A binder to this site on a GIY-YIG nuclease family protein from Bacillales had to reconcile two kinds of chemistry: helices that mix aromatic and aliphatic side chains with polar ones, and a neighbouring strand with backbone groups able to form hydrogen bonds. The starting design was a 118-residue nanobody. All structures and outcomes described here were computed, and none was measured in an experiment.

Target sequence: MYDQLKQIIDNQVTYENWHDALKSVHAIYLITDLTEGRQYVGSAYGADSLFQRWKTYVETKHGNNKRLIKYLIEHPDYYHQFQFSILQVIPKTILQKEVIDLENLYKEKLGTRLANGLNEN

Starting nanobody: QVQLVESGGGLVQAGGSLRLSCAASRSINNIMGVGWYRQAPGKQRELVADIFANGITNYADSVKGRFTIARDNAKNTAYLQMNSLKPEDTAVYYCNAKTLFPGLQDLWGQGTQVTVSS

Structure prediction before any mutation:
């Protein structure tokens, strides 16, 4: 959940092992808004581990994603119900094209680009 | 639901060795980190060793050079090799896993007793 993730990310000394865990992983990840069941598929790859990418969500709530920004303008408190999870761990050396292909596969399977999803494209 | 089951504990003489195993009921590909903790009677639970998905390991100062942690993703298993055991290593040893599915969770095993006789 967002509040748990924020507590972990903001408190390195208390959660040093969680910081190390999140920095160890590159992934295709899933955000589920438990308020309405809407889903967003994203990725952390290349120079950015899951820690760096999810820290952006802690800081901004929307991760700088266009449709999530609009969603939280309409529903300012829904970010409290964002559940963060991994769909697939990916190698650090993965090519950008391969990441795009995996994201598209999950977006299609989960319907996240449809009206009831949270992916722009 | 992921379940953790420890094995390999028991009674051993000082200077001996034991190998603890932690088996996960599901693939550990969704597990970012695995750790071993121990708790002696009347003491707080303490980290012994952990290993992360990128292979980085950490050890408590009291076990460095004697204990080795490893994970085998193909077998969904983590291991703690304990060499040169001392009476002060006597404790219940717990496996911990950090997972992100369905969300951020610390999973704990039931524990296995290690007793080192002088």

Residues are numbered sequentially along each chain, not by an antibody scheme. At the start, the binder's framework Y37 and CDR2 D50 hydrogen-bonded to target N17, while CDR3 reached from the target's helices to its strand. Each trial mutated the incumbent, the best design up to that point.

Trial 1 introduced N54D+T99S. In CDR2, N54 had rested against target S24, and in CDR3, T99 had only grazed target W18. The result was a large decline in predicted binding. The model could not place the variant reliably. A new negative charge near target D20 may have been unfavourable, but the mutations were not separated.

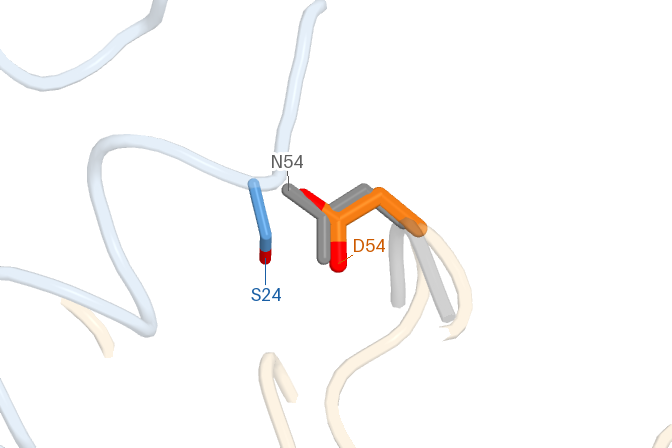
N54D laid onto the earlier pose beside target S24, with the old side chain gray, the new one orange and target residues blue. Dashes in these pictures mark polar contacts in a single prediction; a bond that most other predictions lack is treated as absent in the text.

Trial 2 tested K98I+L104V in CDR3. K98 had contacted target N17, W18 and A21, while L104 had touched Q4, L5 and W18 and hydrogen-bonded to Q4 through its backbone. Modelled binding dropped. The pose shifted, taking I98 to target I8, Y15 and W18, and V104 to L5, W54 and F84, with backbone bonds to M1 and F84. Binder Y37 exchanged its bond to N17 for one to the T14 backbone. The new contacts apparently did not compensate for those lost.

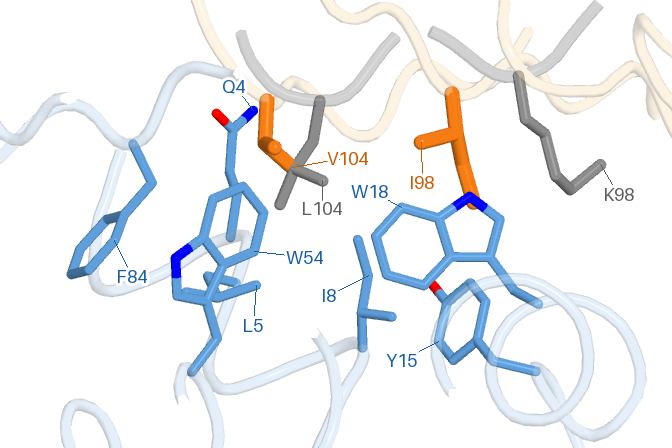
K98I+L104V with target Q4, L5, I8, Y15, W18, W54 and F84.

Trial 3 made G33L at a CDR1 position with no persistent target contact. Binding was expected to decrease sharply relative to the incumbent, and no dependable pose emerged. Glycine may have left clearance near target N17 and A21 that leucine filled at a cost.

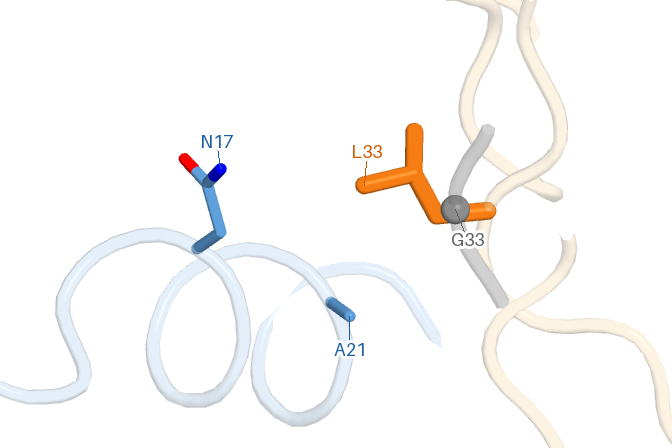
G33L with target N17 and A21.

Trial 4 combined A53N+L104Y. A53 in CDR2 had brushed target S24 and V25, and L104 had lain against Q4, L5 and W18. With this pair, the binder was predicted to grip the target far less well. Its placement was uncertain. Both side chains grew, so crowding at either position was plausible.

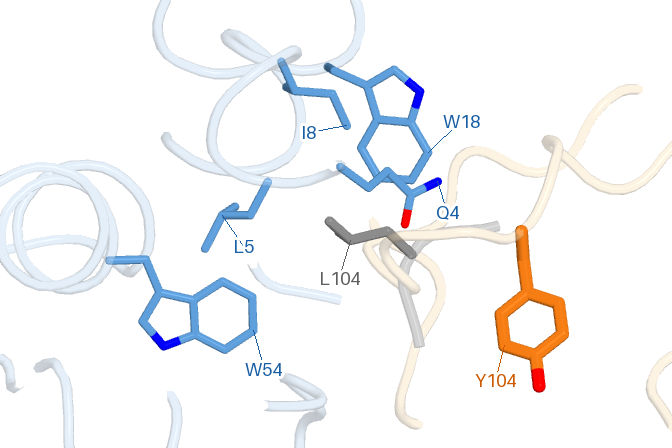
L104Y laid onto the earlier pose, with target Q4, L5, I8, W18 and W54.

Trial 5 introduced F52P+L100M. F52 in CDR2 had covered target D20 and A21, and L100 in CDR3 had sat among L22, W54 and I86. A large decline in predicted binding followed, with no trustworthy pose. Proline removed an aromatic face and constrained the backbone, making it the likelier cause, although this trial could not establish that.

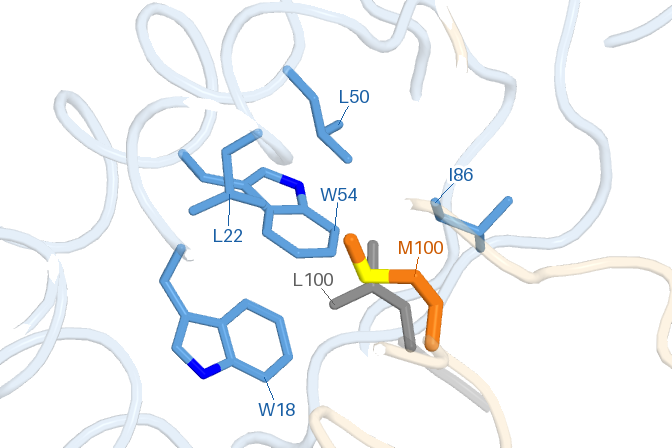
L100M with target W18, L22, L50, W54 and I86.

Trial 6 tested N54H+D106Y. N54 had touched target S24, and D106 in CDR3 had both contacted and hydrogen-bonded to W18. Binding fell steeply, according to the model, which found no convincing arrangement. Losing the carboxylate beside the tryptophan could have mattered, as could the ring added at position 54.

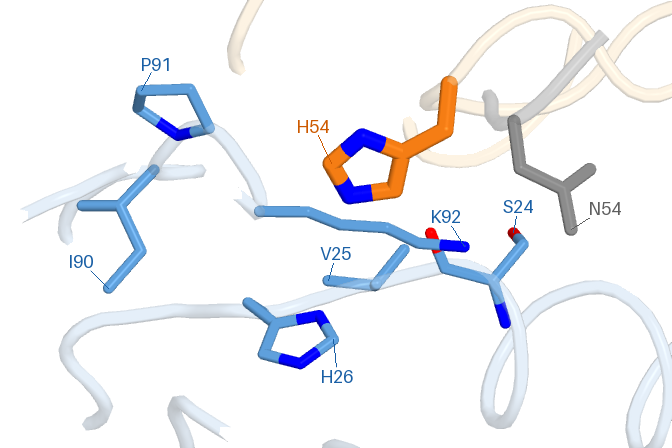
N54H with target S24, V25, H26, I90, P91 and K92.

Trial 7 made F101T in CDR3, where the phenylalanine had only skimmed target S85 and I86. Binding was expected to increase, and the variant became the incumbent. T101 made no lasting contact, but binder G103 gained a backbone-to-backbone hydrogen bond with target F84. Replacing a bulky, little-used ring with a residue suited to extended conformations probably helped the loop align with the strand.

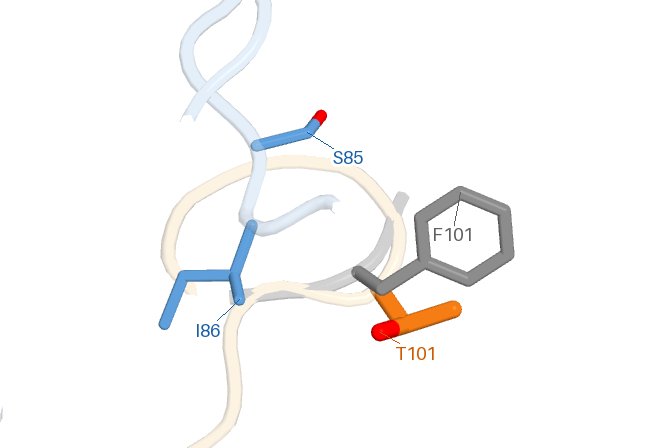
F101T with target S85 and I86.

Trial 8 examined F52R, replacing the ring that lay on target D20 and A21. With arginine, the predicted grip was much weaker, and the binder had no well-defined position. Although D20 offered an opposite charge, this patch seemed to prefer a flat, nonpolar surface.

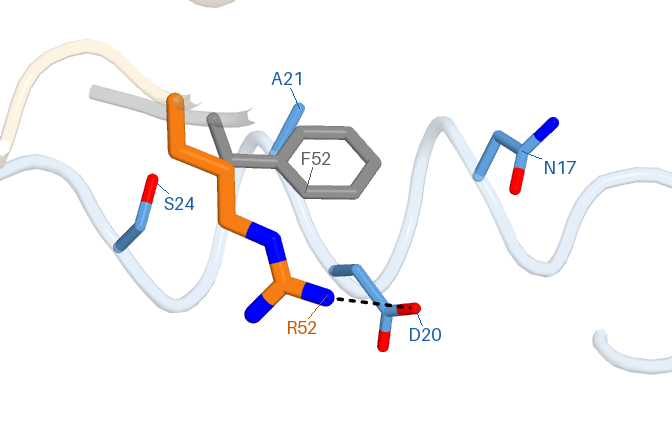
F52R with target N17, D20, A21 and S24.

Trial 9 introduced N30Y+F52K. N30 in CDR1 had contacted target I86 and V89, and F52 had contacted D20 and A21. The outcome was a large loss of computed binding, without a reliable pose. This agreed with the arginine result at position 52, though the tyrosine may also have contributed.

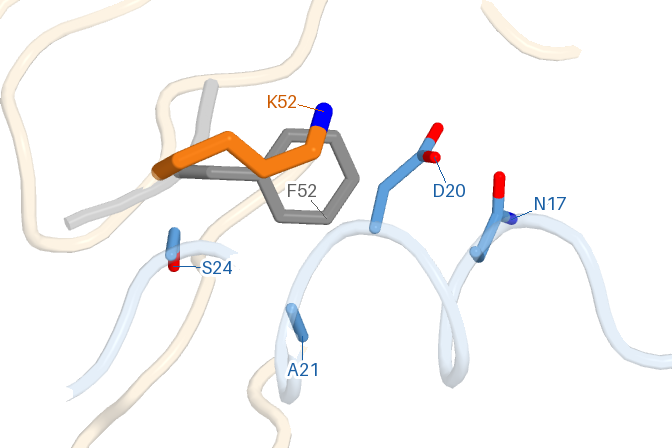
F52K with target N17, D20, A21 and S24.

Trial 10 tested F52L+L104H. F52 had covered target D20 and A21, while L104 had met Q4, L5, I8 and W18. Modelled binding dropped heavily, and the complex could not be assigned a credible geometry. Leucine may have been an inadequate substitute for the ring, or histidine too polar and bulky for its nonpolar surroundings.

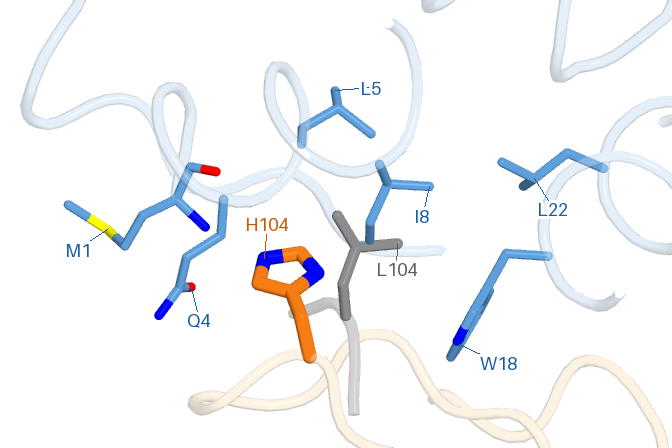
L104H with target M1, Q4, L5, I8, W18 and L22.

Trial 11 combined M32V+L104P. M32 in CDR1 had spanned target W18, A21, L22, V25 and I86, and L104 had occupied the Q4, L5, I8 and W18 patch. Binding was expected to rise, and both mutations were kept. V32 touched only A21 and V25, while P104 retained all but L5, along with the backbone bond to Q4. Binder L100 gained contact with W18 and L22, and the A53 backbone bonded to S24, although K98 left A21. Valine may have made room for L100, and proline may have stiffened the loop, but neither was tested alone.

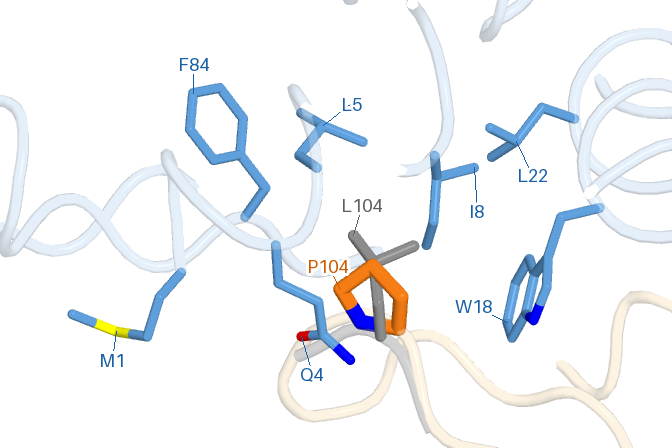
L104P with target M1, Q4, L5, I8, W18, L22 and F84.

Trial 12 made I56R+P102L. I56 in CDR2 had no regular target partner, and P102 in CDR3 had leaned on target Q83. With these mutations, the binder was predicted to hold the target better, and both were carried forward. R56 remained out of steady contact and L102 stayed on Q83, but the binder's T101 backbone gained a hydrogen bond to S85. Removing proline perhaps freed the loop to follow the strand, though a contribution from R56 could not be excluded.

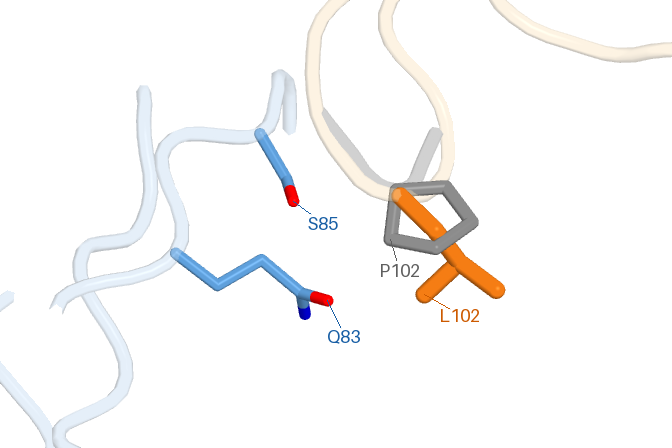
P102L with target Q83 and S85.

Trial 13 introduced N30V+G33L. N30 had touched target I86 and hydrogen-bonded to its backbone, whereas G33 had no stable contact. Predicted binding declined. V30 still touched I86 but could not form the side-chain bond, and L33 pressed on N17 and A21. Binder F52 lost contact with N17, and A53 and N54 disengaged from S24. Leucine may have pushed CDR2 away, consistent with its poor showing in trial 3.

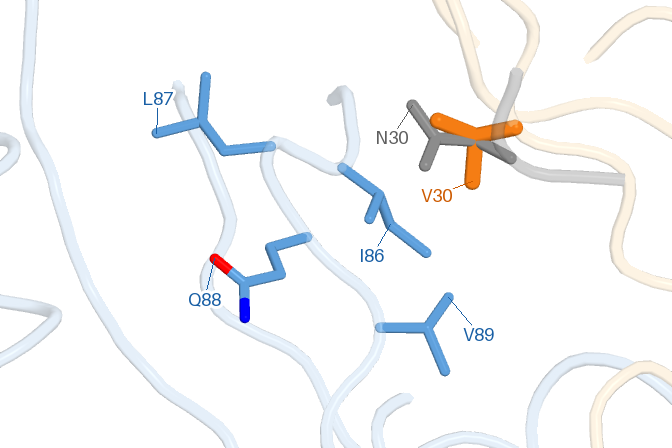
N30V with target I86, L87, Q88 and V89.

Trial 14 tested K98L+L100M. K98 had lain on target N17 and W18, and L100 on W18, L22, W54 and I86, with a backbone bond to I86. Modelled binding held about steady, and the incumbent stayed. L98 kept the same partners, suggesting that the lysine's charge was dispensable, and M100 traded L22 for F84. The bonds from binder Y37 to N17 and from G103 to S85 were lost. This tolerance of methionine pointed further toward F52P as the difficulty in trial 5.

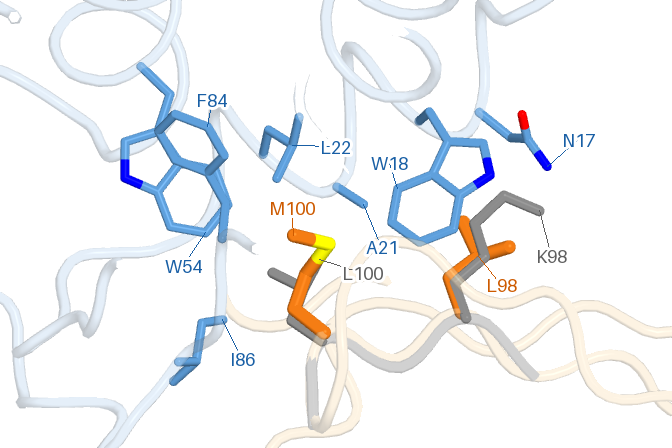
K98L+L100M with target N17, W18, A21, L22, W54, F84 and I86.

Trial 15 combined P104Y+D106H. P104 had contacted target Q4, I8 and W18, and D106 had hydrogen-bonded to W18. Binding was expected to fall far below that of the incumbent, and no secure pose was obtained. Rings of this kind at either position had accompanied earlier losses, suggesting limited room around W18, but always alongside another mutation.

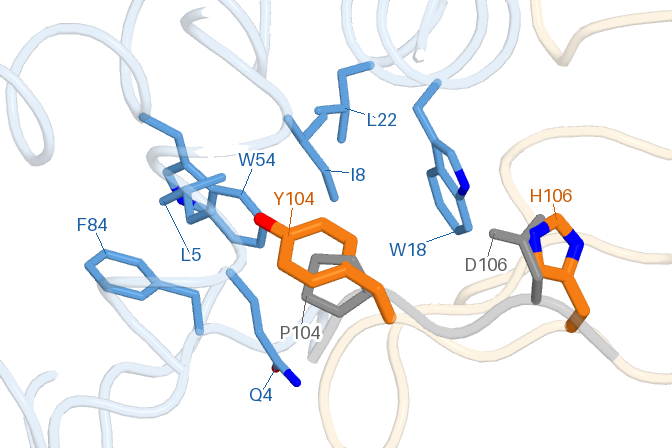
P104Y+D106H with target Q4, L5, I8, W18, L22, W54 and F84.

Trial 16 made R56H at a position with no sustained target contact. With histidine, the predicted grip was about the same, so arginine was retained. H56 grazed target D20, and binder A53 gained contact with S24. The position appeared to be peripheral.

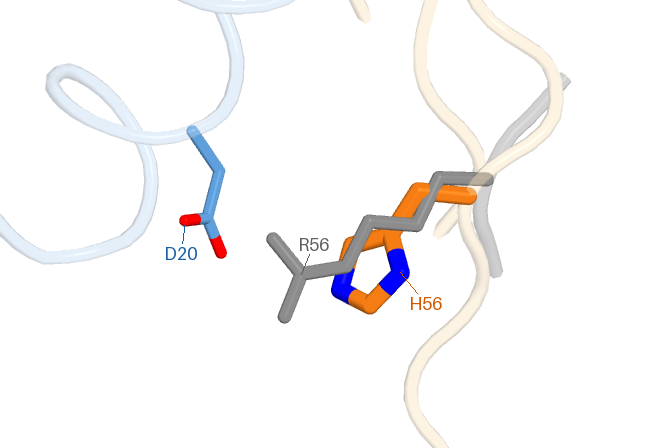
R56H with target D20.

Trial 17 introduced L100F, where leucine had fitted among target W18, L22, W54 and I86. Predicted binding weakened. F100 kept those partners and added F84, and binder N30 gained a bond to the V89 backbone. However, the backbone bonds from G103 to S85 and P104 to Q4 disappeared, as did the F52 contact with N17. The rigid ring probably fitted only by displacing the surrounding loop.

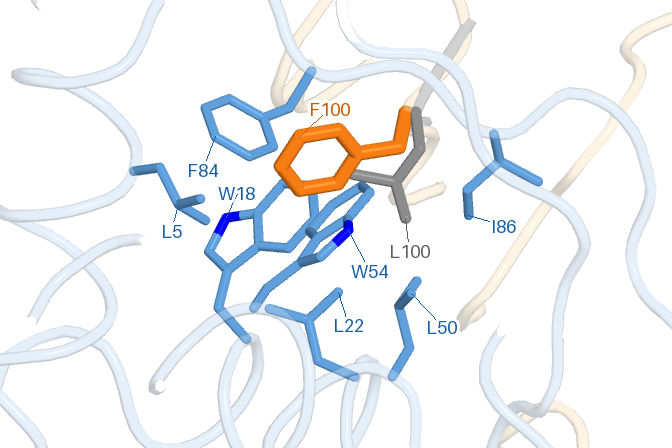
L100F with target L5, W18, L22, L50, W54, F84 and I86.

Trial 18 tested L100F+L102Y. L100 had filled the same hydrophobic pocket, and L102 had rested on target Q83. Binding dropped in the model. F100 reached additionally to L5 and S85, and Y102 stayed on Q83, but the bond from binder G103 to S85 was again lost. Tyrosine evidently did not offset the cost of phenylalanine.

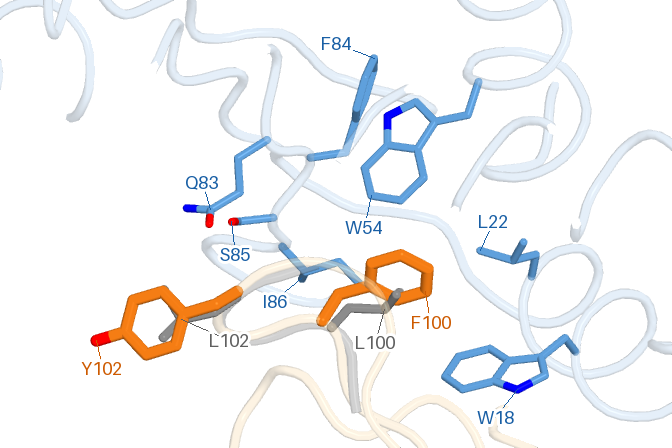
L100F+L102Y with target W18, L22, W54, Q83, F84, S85 and I86.

Trial 19 combined V32F+N54F. V32 had touched target A21 and V25, and N54 had touched S24. Binding was expected to decrease greatly. F32 now met V25, I86 and V89, and F54 moved to V89, I90 and P91. The binder lost the F52 contact with N17 and the backbone bonds from A53 to S24 and T101 to S85. The rings seemed to have found other nonpolar surfaces at the expense of the established fit.

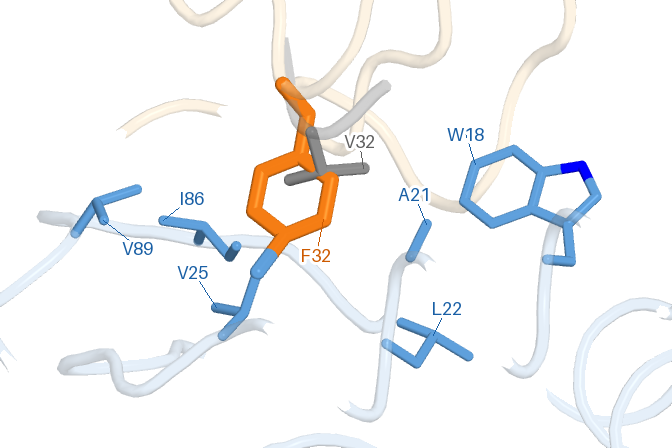
V32F with target W18, A21, L22, V25, I86 and V89.

The best design overall came from trial 12 and carried M32V+I56R+F101T+P102L+L104P. Its interface was modelled with confidence, and its predicted binding was far better than that of the starting nanobody.

Final nanobody: QVQLVESGGGLVQAGGSLRLSCAASRSINNIVGVGWYRQAPGKQRELVADIFANGRTNYADSVKGRFTIARDNAKNTAYLQMNSLKPEDTAVYYCNAKTLTLGPQDLWGQGTQVTVSS

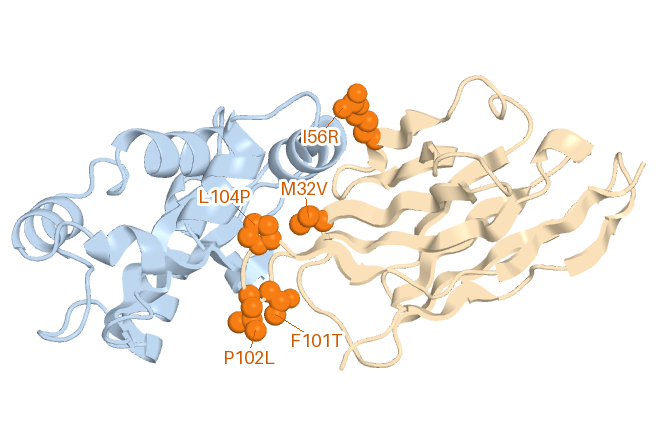
The final complex, with the target pale blue, the binder pale orange and side chains differing from the start as orange spheres.

For this target, the predictions favored a CDR3 that anchored in the hydrophobic pocket and hydrogen-bonded along the strand. Binder position 100 suited leucine, or methionine alongside L98, against target W18, W54 and I86. The backbone of binder residues 100, 101 and 103 engaged target F84 to I86, with threonine at 101 and leucine at 102. Compact nonpolar residues suited position 104, as proline against target Q4, I8 and W18, and position 32, as valine against A21 and V25, although these two were supported only as a pair.

Elsewhere, the predictions favored keeping binder F52 over target D20 and A21, glycine at 33 and asparagine at 54. They also favored retaining the polar partners: binder Y37 and D50 for target N17, D106 for W18, and N30 for the I86 backbone, though none was varied alone. Position 56 accepted arginine or histidine. The clearest mutations to avoid were arginine at 52, leucine at 33 and phenylalanine at 100. Paired mutations also argued against aromatic rings at 32, 54, 104 and 106. Added bulk tended not to improve predicted binding when it cost backbone hydrogen bonds.